The target is a CheW-like domain-containing protein from Alphaproteobacteria.

Target sequence: MLFLHFRIGEGSYALAAERIVEIVPLAPLRTIRQGPDTADLPTDQSFEYRGQFVPVIDLCLLDLGRPARRRLSTRIIIVRHPGVPDALLGMIAEHATAMLRLEPEDFAPFAKGPDGLIQRVDLPDLLPPAMLDGTLRIEAHP

Starting binder sequence: MKLTKVEMDDEAIYFYLEDKDEPFTISFQEIESQLGFYKLGEDLTPENFKSFAKDLINYLNENYDLDLTDEDIEILYEELFN

Predicted complex (target, then binder):
Amino acid sequence: MLFLHFRIGEGSYALAAERIVEIVPLAPLRTIRQGPDTADLPTDQSFEYRGQFVPVIDLCLLDLGRPARRRLSTRIIIVRHPGVPDALLGMIAEHATAMLRLEPEDFAPFAKGPDGLIQRVDLPDLLPPAMLDGTLRIEAHP
Amino acid sequence: MKLTKVEMDDEAIYFYLEDKDEPFTISFQEIESQLGFYKLGEDLTPENFKSFAKDLINYLNENYDLDLTDEDIEILYEELFN
Repeated sequence: MLFLHFRIGEGSYALAAERIVEIVPLAPLRTIRQGPDTADLPTDQSFEYRGQFVPVIDLCLLDLGRPARRRLSTRIIIVRHPGVPDALLGMIAEHATAMLRLEPEDFAPFAKGPDGLIQRVDLPDLLPPAMLDGTLRIEAHP
Repeated sequence: MKLTKVEMDDEAIYFYLEDKDEPFTISFQEIESQLGFYKLGEDLTPENFKSFAKDLINYLNENYDLDLTDEDIEILYEELFN
């Protein structure tokens, strides 16, 4: 199976490539103005992807309290919302640059990677429950 | 003239040269158009970064008379990628 390797701080993680629509450069983010369709999201950040408004979470900010560093290796990982058809979500991660061929059995519980031990994750491990909810809304706050 | 620092934002890379007040600036659009191989942020990996950096240095030296060398690859890696 193919897995995207990425980092959150010193931690290394693998997400199955089947979850991933596309990995794109860290683009300019827009602060989402609150409206009827965008209230109550756990993030106020988004970017335009193929003419579509995609809410985005910075995984470093979420887990570490600091923004992801702006680097050519920092990417936005675009995934399908698991509960809302045709909806997309974005996750900012550092060093999101390598696809690894691993088997599920390689995670026992950590796989060996080029830079150390790798933990397998899925979307519930990464994202706040409010983003995974069947109601997709954008929070408009300062 | 010696490269002292490199920065980037969401549109460009900024090359700071010794004894210059303003950085040399090149847009990602120009890089992607002229180098052709690299969609920056999608195609770059640890394995291909050195090749990208050499191609960028050659392009800048040939087209903008920057005097960059292979020693500058490490600065590019640490400040743009790592």

Every structure and outcome here is a model's prediction, and none comes from an experiment.

If we make the swap L80→I in the binder, does it hold the target any differently? Yes, its predicted hold is weaker, so the starting design remains the current lead. In the binder's third helix, both side chains rest against target L72, and the backbone-to-backbone hydrogen bond with that residue survives. Binder E42, however, loses contact with target P25. Isoleucine branches closer to the backbone and may fit this spot less comfortably.

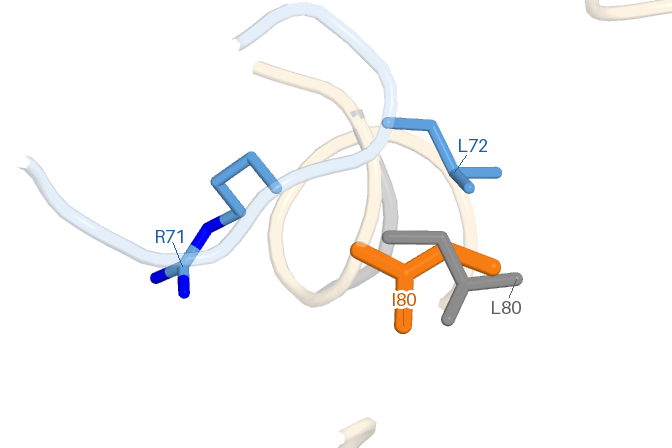
L80→I beside target R71 and L72, with the old side chain in gray, the new one in orange and target residues in blue. Each close-up shows one of several predicted models, with close polar atoms joined by dashes; the text goes by what most predictions agree on, which may be fewer bonds.

Compared with the current lead, does F52→I improve binding? No, predicted binding declines sharply, and the model cannot place the binder with confidence. F52, in the second helix, only grazes target L72, so its ring may matter more for supporting the binder's own structure.

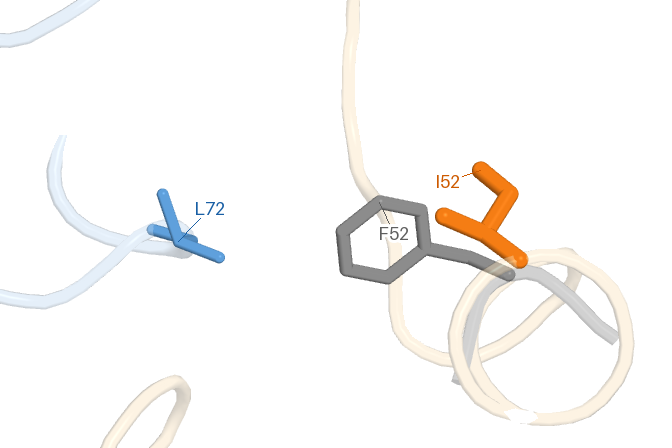
F52→I near target L72, with the variant laid onto the earlier design's pose.

Is G41→L + F81→Q a stronger binder than the current lead, or a weaker one? A much weaker one, the model predicts, with no reliable binding position. The binder's loop residue G41 makes a backbone hydrogen bond with target R75, while F81, in the third helix, lies against target L72, S73 and T97. Polar glutamine may cover that patch poorly, but either swap could be responsible.

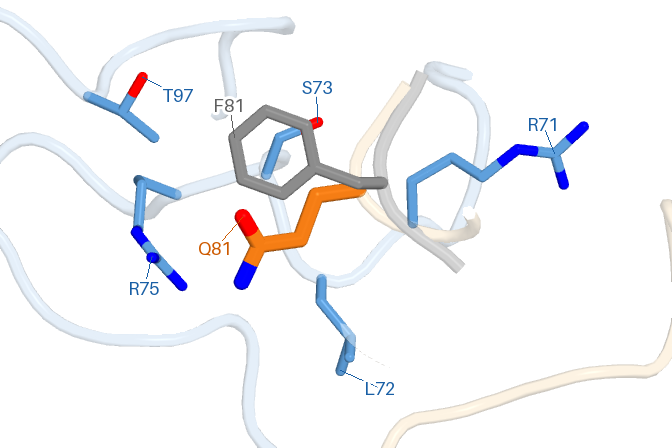
F81→Q with target R71, L72, S73, R75 and T97.

With F81→W swapped in, does the binder hold on any differently? Yes, it is predicted to hold on better, and this becomes the current lead. Tryptophan keeps the contacts with target L72, S73 and T97 and the backbone hydrogen bond with S73, and its larger ring plausibly covers the patch more fully. Binder N82 gains a backbone hydrogen bond with target R69, although binder E42 slips off target P25.

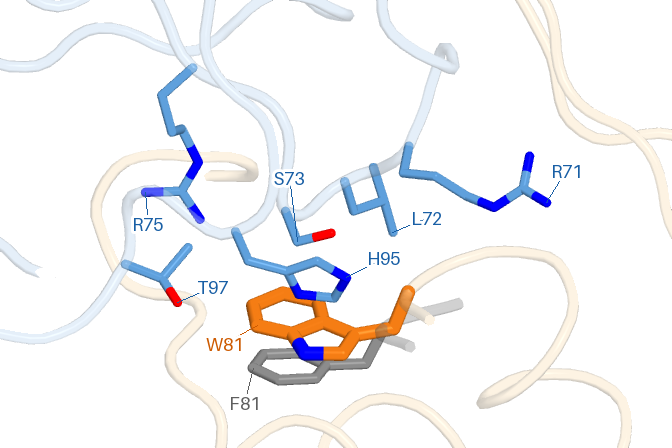
F81→W with target R71, L72, S73, R75, H95 and T97.

Does L44→M + E79→L improve on the current lead? No, predicted binding falls steeply, and the binder's placement becomes uncertain. Its loop residue L44 sits against target L72 and has a backbone hydrogen bond with target R75, while E79, in the third helix, has one with target R71. Methionine's flexibility or the loss of an acid near arginine could each be costly.

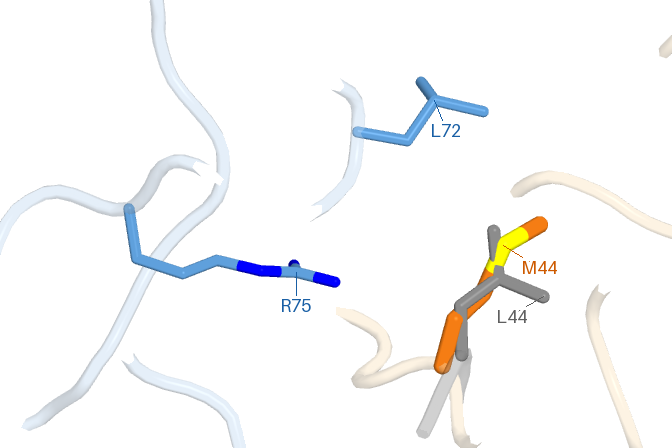
L44→M with target L72 and R75.

Which describes F28→Y + F52→L, stronger than the current lead or weaker? Far weaker in the prediction, again without a dependable pose. F28, in the binder's first helix, meets target L72, and tyrosine would bring a hydroxyl to this greasy contact. Yet removing the F52 ring was already damaging by itself, so tyrosine cannot be singled out.

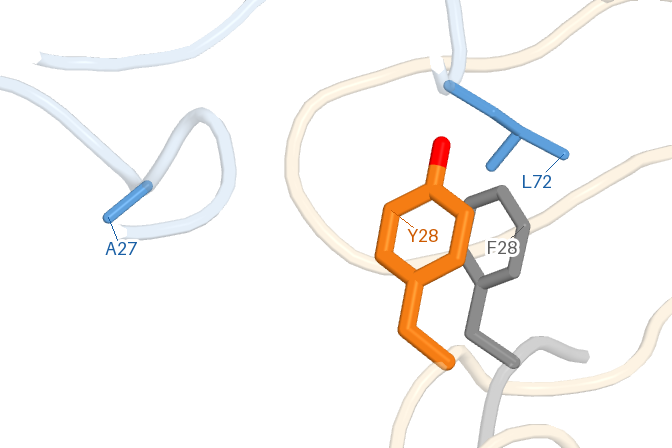
F28→Y with target A27 and L72.

If we swap in L40→A + E78→M, does the grip change? Yes, the predicted grip is much looser. The binder's loop residue L40 brushes target P25, and E78, in the third helix, brushes target R71, but neither replacement keeps a steady contact. The backbone hydrogen bonds from binder G41 to target R75 and from binder N82 to target R69 also disappear. These marginal residues may help position their neighbors.

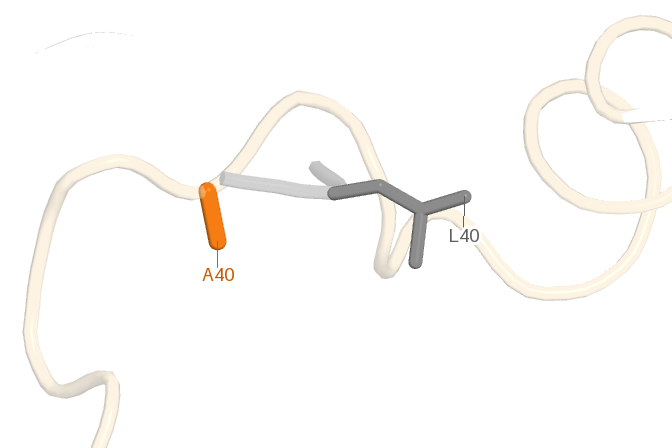
L40→A, with the old binder laid onto the new pose and no target residue close enough to draw.

Set against the current lead, does E62→K + E79→D bind better? Yes, predicted binding improves, and both swaps are carried forward. Position 62, in the second helix, has no lasting target contact before or after. The shorter D79 keeps a negative charge and the backbone hydrogen bond with target R71, and binder E42 returns to target P25. These contacts do not reveal which swap helps.

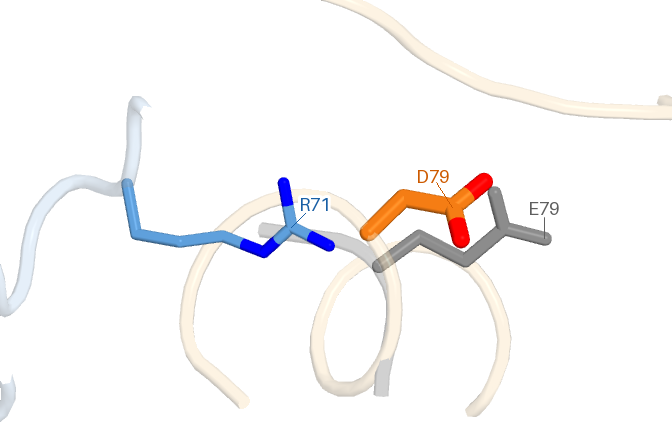
E79→D beside target R71.

Is M8→V + L80→Q stronger or weaker than the current lead? It is computed to be far weaker, with no trustworthy pose. M8, in the binder's first strand, lies along target R70, R71 and L72, and L80 also meets L72. Valine has less reach and glutamine is polar, so either could undermine the nonpolar packing around that leucine.

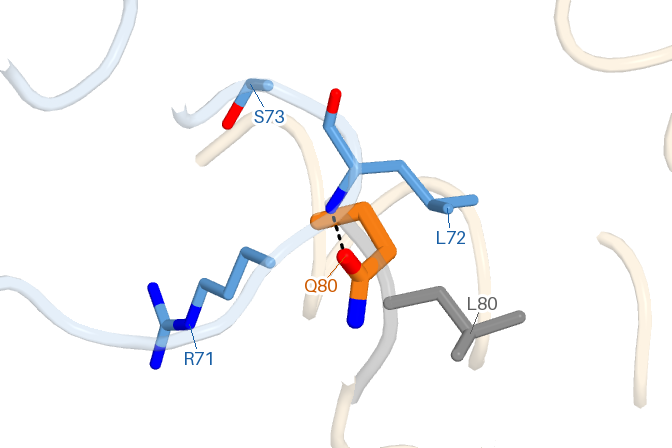
L80→Q with target R71, L72 and S73.

Does swapping in E42→G + L44→R alter the binder's hold? Yes, the modelled hold weakens greatly, and the binder shifts position. Glycine gives up the loop's contact with target P25. R44 loses leucine's contact with target L72 and its backbone hydrogen bond with target R75, only skimming R75 and T97, and binder G41 loses its bond with R75 too. A looser loop and a positive charge beside a target arginine are both plausible causes.

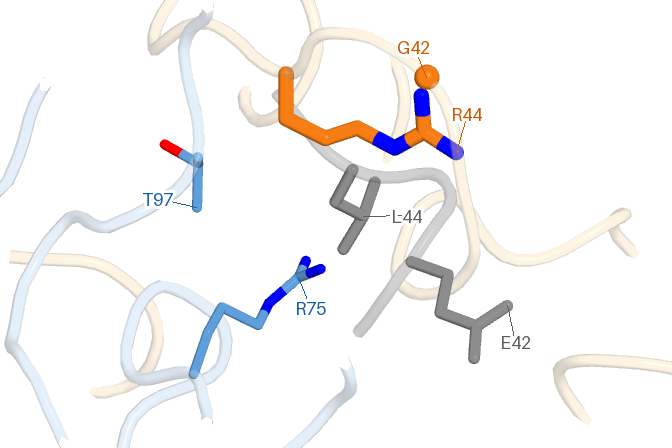
L44→R + E42→G with target R75 and T97, the old binder laid onto the new pose.

Relative to the current lead, does E11→Y + E42→L improve binding? Yes, predicted binding improves, making this the current lead. Both swaps lie in binder loops. L42 keeps the contact with target P25 and removes a negative charge close to target E22, probably easing repulsion. Y11 lightly touches target P28, where E11 had no steady contact, and binder E78 gains a backbone hydrogen bond with target R71. The two swaps' contributions cannot be separated.

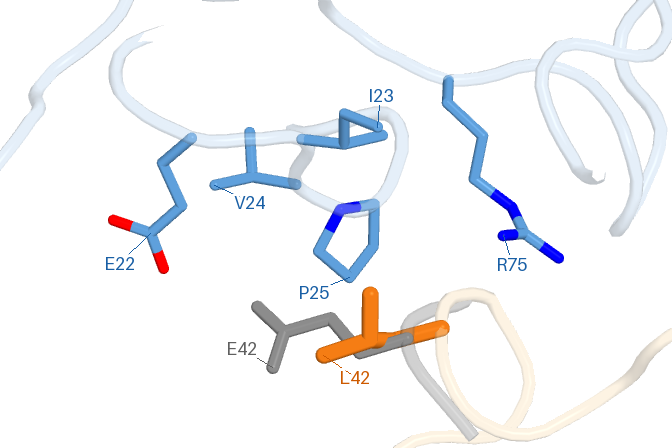
E42→L with target E22, I23, V24, P25 and R75.

Does L80→F make a stronger binder than the current lead, or a weaker one? A much weaker one, by prediction. Phenylalanine keeps both the packing and the backbone bond with target L72, while binder L40 gains contact with L72 and binder W81 with target H95. The contacts do not explain the drop, but with isoleucine also faring worse, position 80 seems to favor leucine's particular shape.

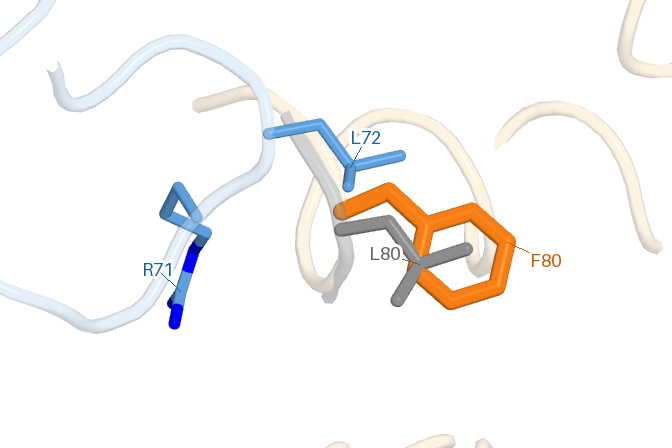
L80→F beside target R71 and L72.

If we swap in D10→E + S51→D, is the hold any different? Yes, it is expected to weaken. In its binder loop, E10 still meets target P28 but lacks the salt bridge that D10 makes with target R70. Position 51, in the second helix, stays clear of the target. The lost bridge may contribute, though the new acid at 51 could also unsettle the binder.

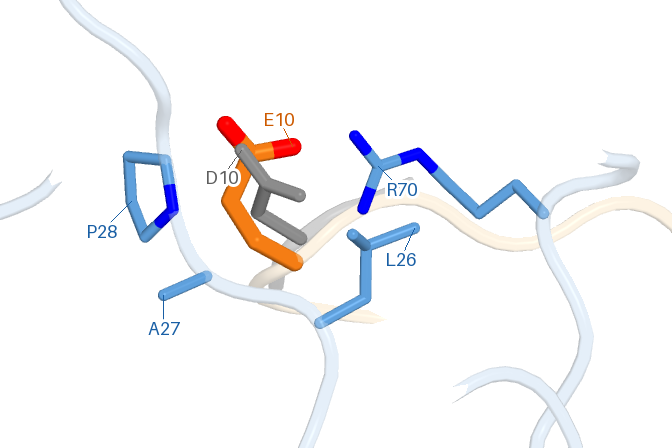
D10→E with target L26, A27, P28 and R70.

Does T25→I + D65→G bind better than the current lead? No, predicted binding is on a par, and the lead stays. Position 25, in the binder's third strand, and position 65, in a loop, make no steady target contact in either version, which fits the outcome.

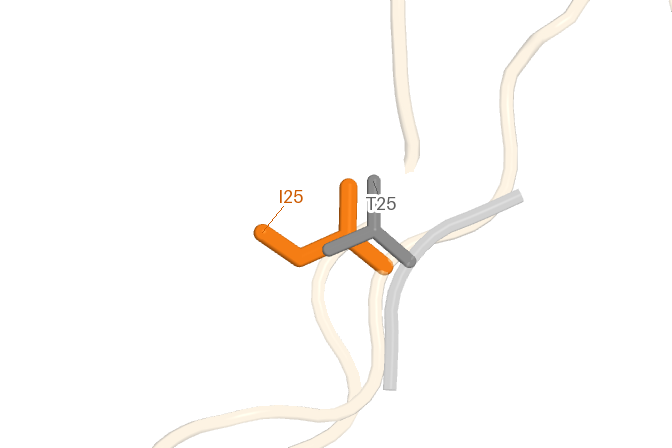
T25→I, with no target residue near enough to draw.

Is V6→A + N58→S the stronger or the weaker binder beside the current lead? The weaker, according to the model. Neither position, in the first strand and second helix respectively, contacts the target steadily. Even so, binder L42 leaves target P25 and binder E78 loses its bond with target R71, while binder Y11 settles against target P28. Smaller side chains may change the binder's internal support and so disturb the interface indirectly.

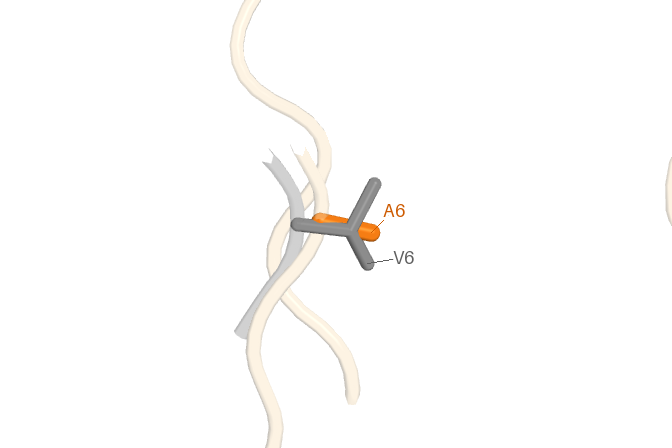
V6→A, with no target residue within drawing range.

With D10→E + G41→L swapped in, does the binder hold on differently? Yes, its predicted hold is weaker, so neither swap is kept. This time E10 retains the salt bridge with target R70 and meets target A27 as well as P28. L41 keeps the backbone bond with target R75 and adds contact with target P25 and L72, while binder Y11 and F52 press more closely on target P28 and L72 respectively. The added contacts leave the decline unexplained. Both variants containing E10 fare worse, as do both containing L41, but neither swap is tested alone.

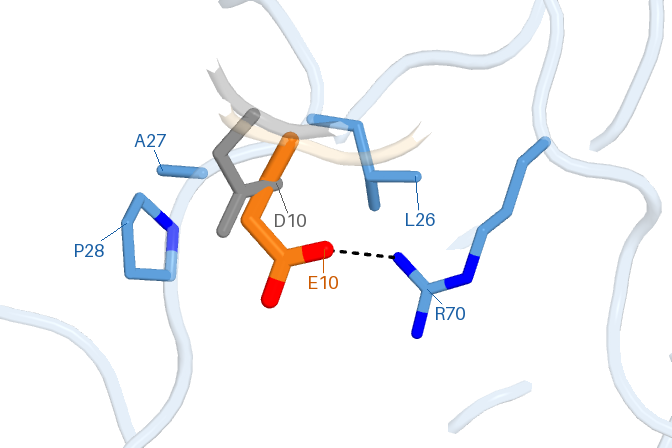
D10→E with target L26, A27, P28 and R70.

The best design overall carries E11→Y + E42→L + E62→K + E79→D + F81→W. It is predicted to bind far better than the starting design, with a confidently modelled interface.

Final binder sequence: MKLTKVEMDDYAIYFYLEDKDEPFTISFQEIESQLGFYKLGLDLTPENFKSFAKDLINYLNKNYDLDLTDEDIEILYEDLWN

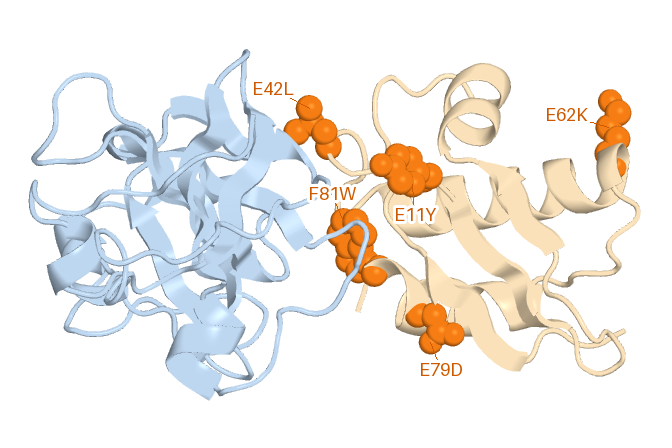
The whole final complex, with the target in pale blue, the binder in pale orange and the side chains that differ from the start as orange spheres.

What does this target want from a binder? The predictions favor a nonpolar cradle for target L72, built from binder M8, F28, L44, L80 and W81, with aromatic F52 nearby. Single swaps give the clearest evidence: leucine beats isoleucine and phenylalanine at 80, tryptophan beats phenylalanine at 81, and phenylalanine beats isoleucine at 52.

Around that cradle, the favored design has backbone hydrogen bonds linking binder G41 and L44 to target R75, binder L80 to target L72, binder W81 to target S73, and binder E78, D79 and N82 to target R71. Paired swaps suggest aspartate at binder position 10 for target R70, an acid at 79 near target R71, and a nonpolar residue at 42 against target P25, where a negative charge would sit close to target E22.

The predictions discourage polar or charged side chains in the cradle and suggest caution in shrinking residues that may support it. Extra contacts alone are a poor guide, since several variants gain them and are still predicted to bind more weakly.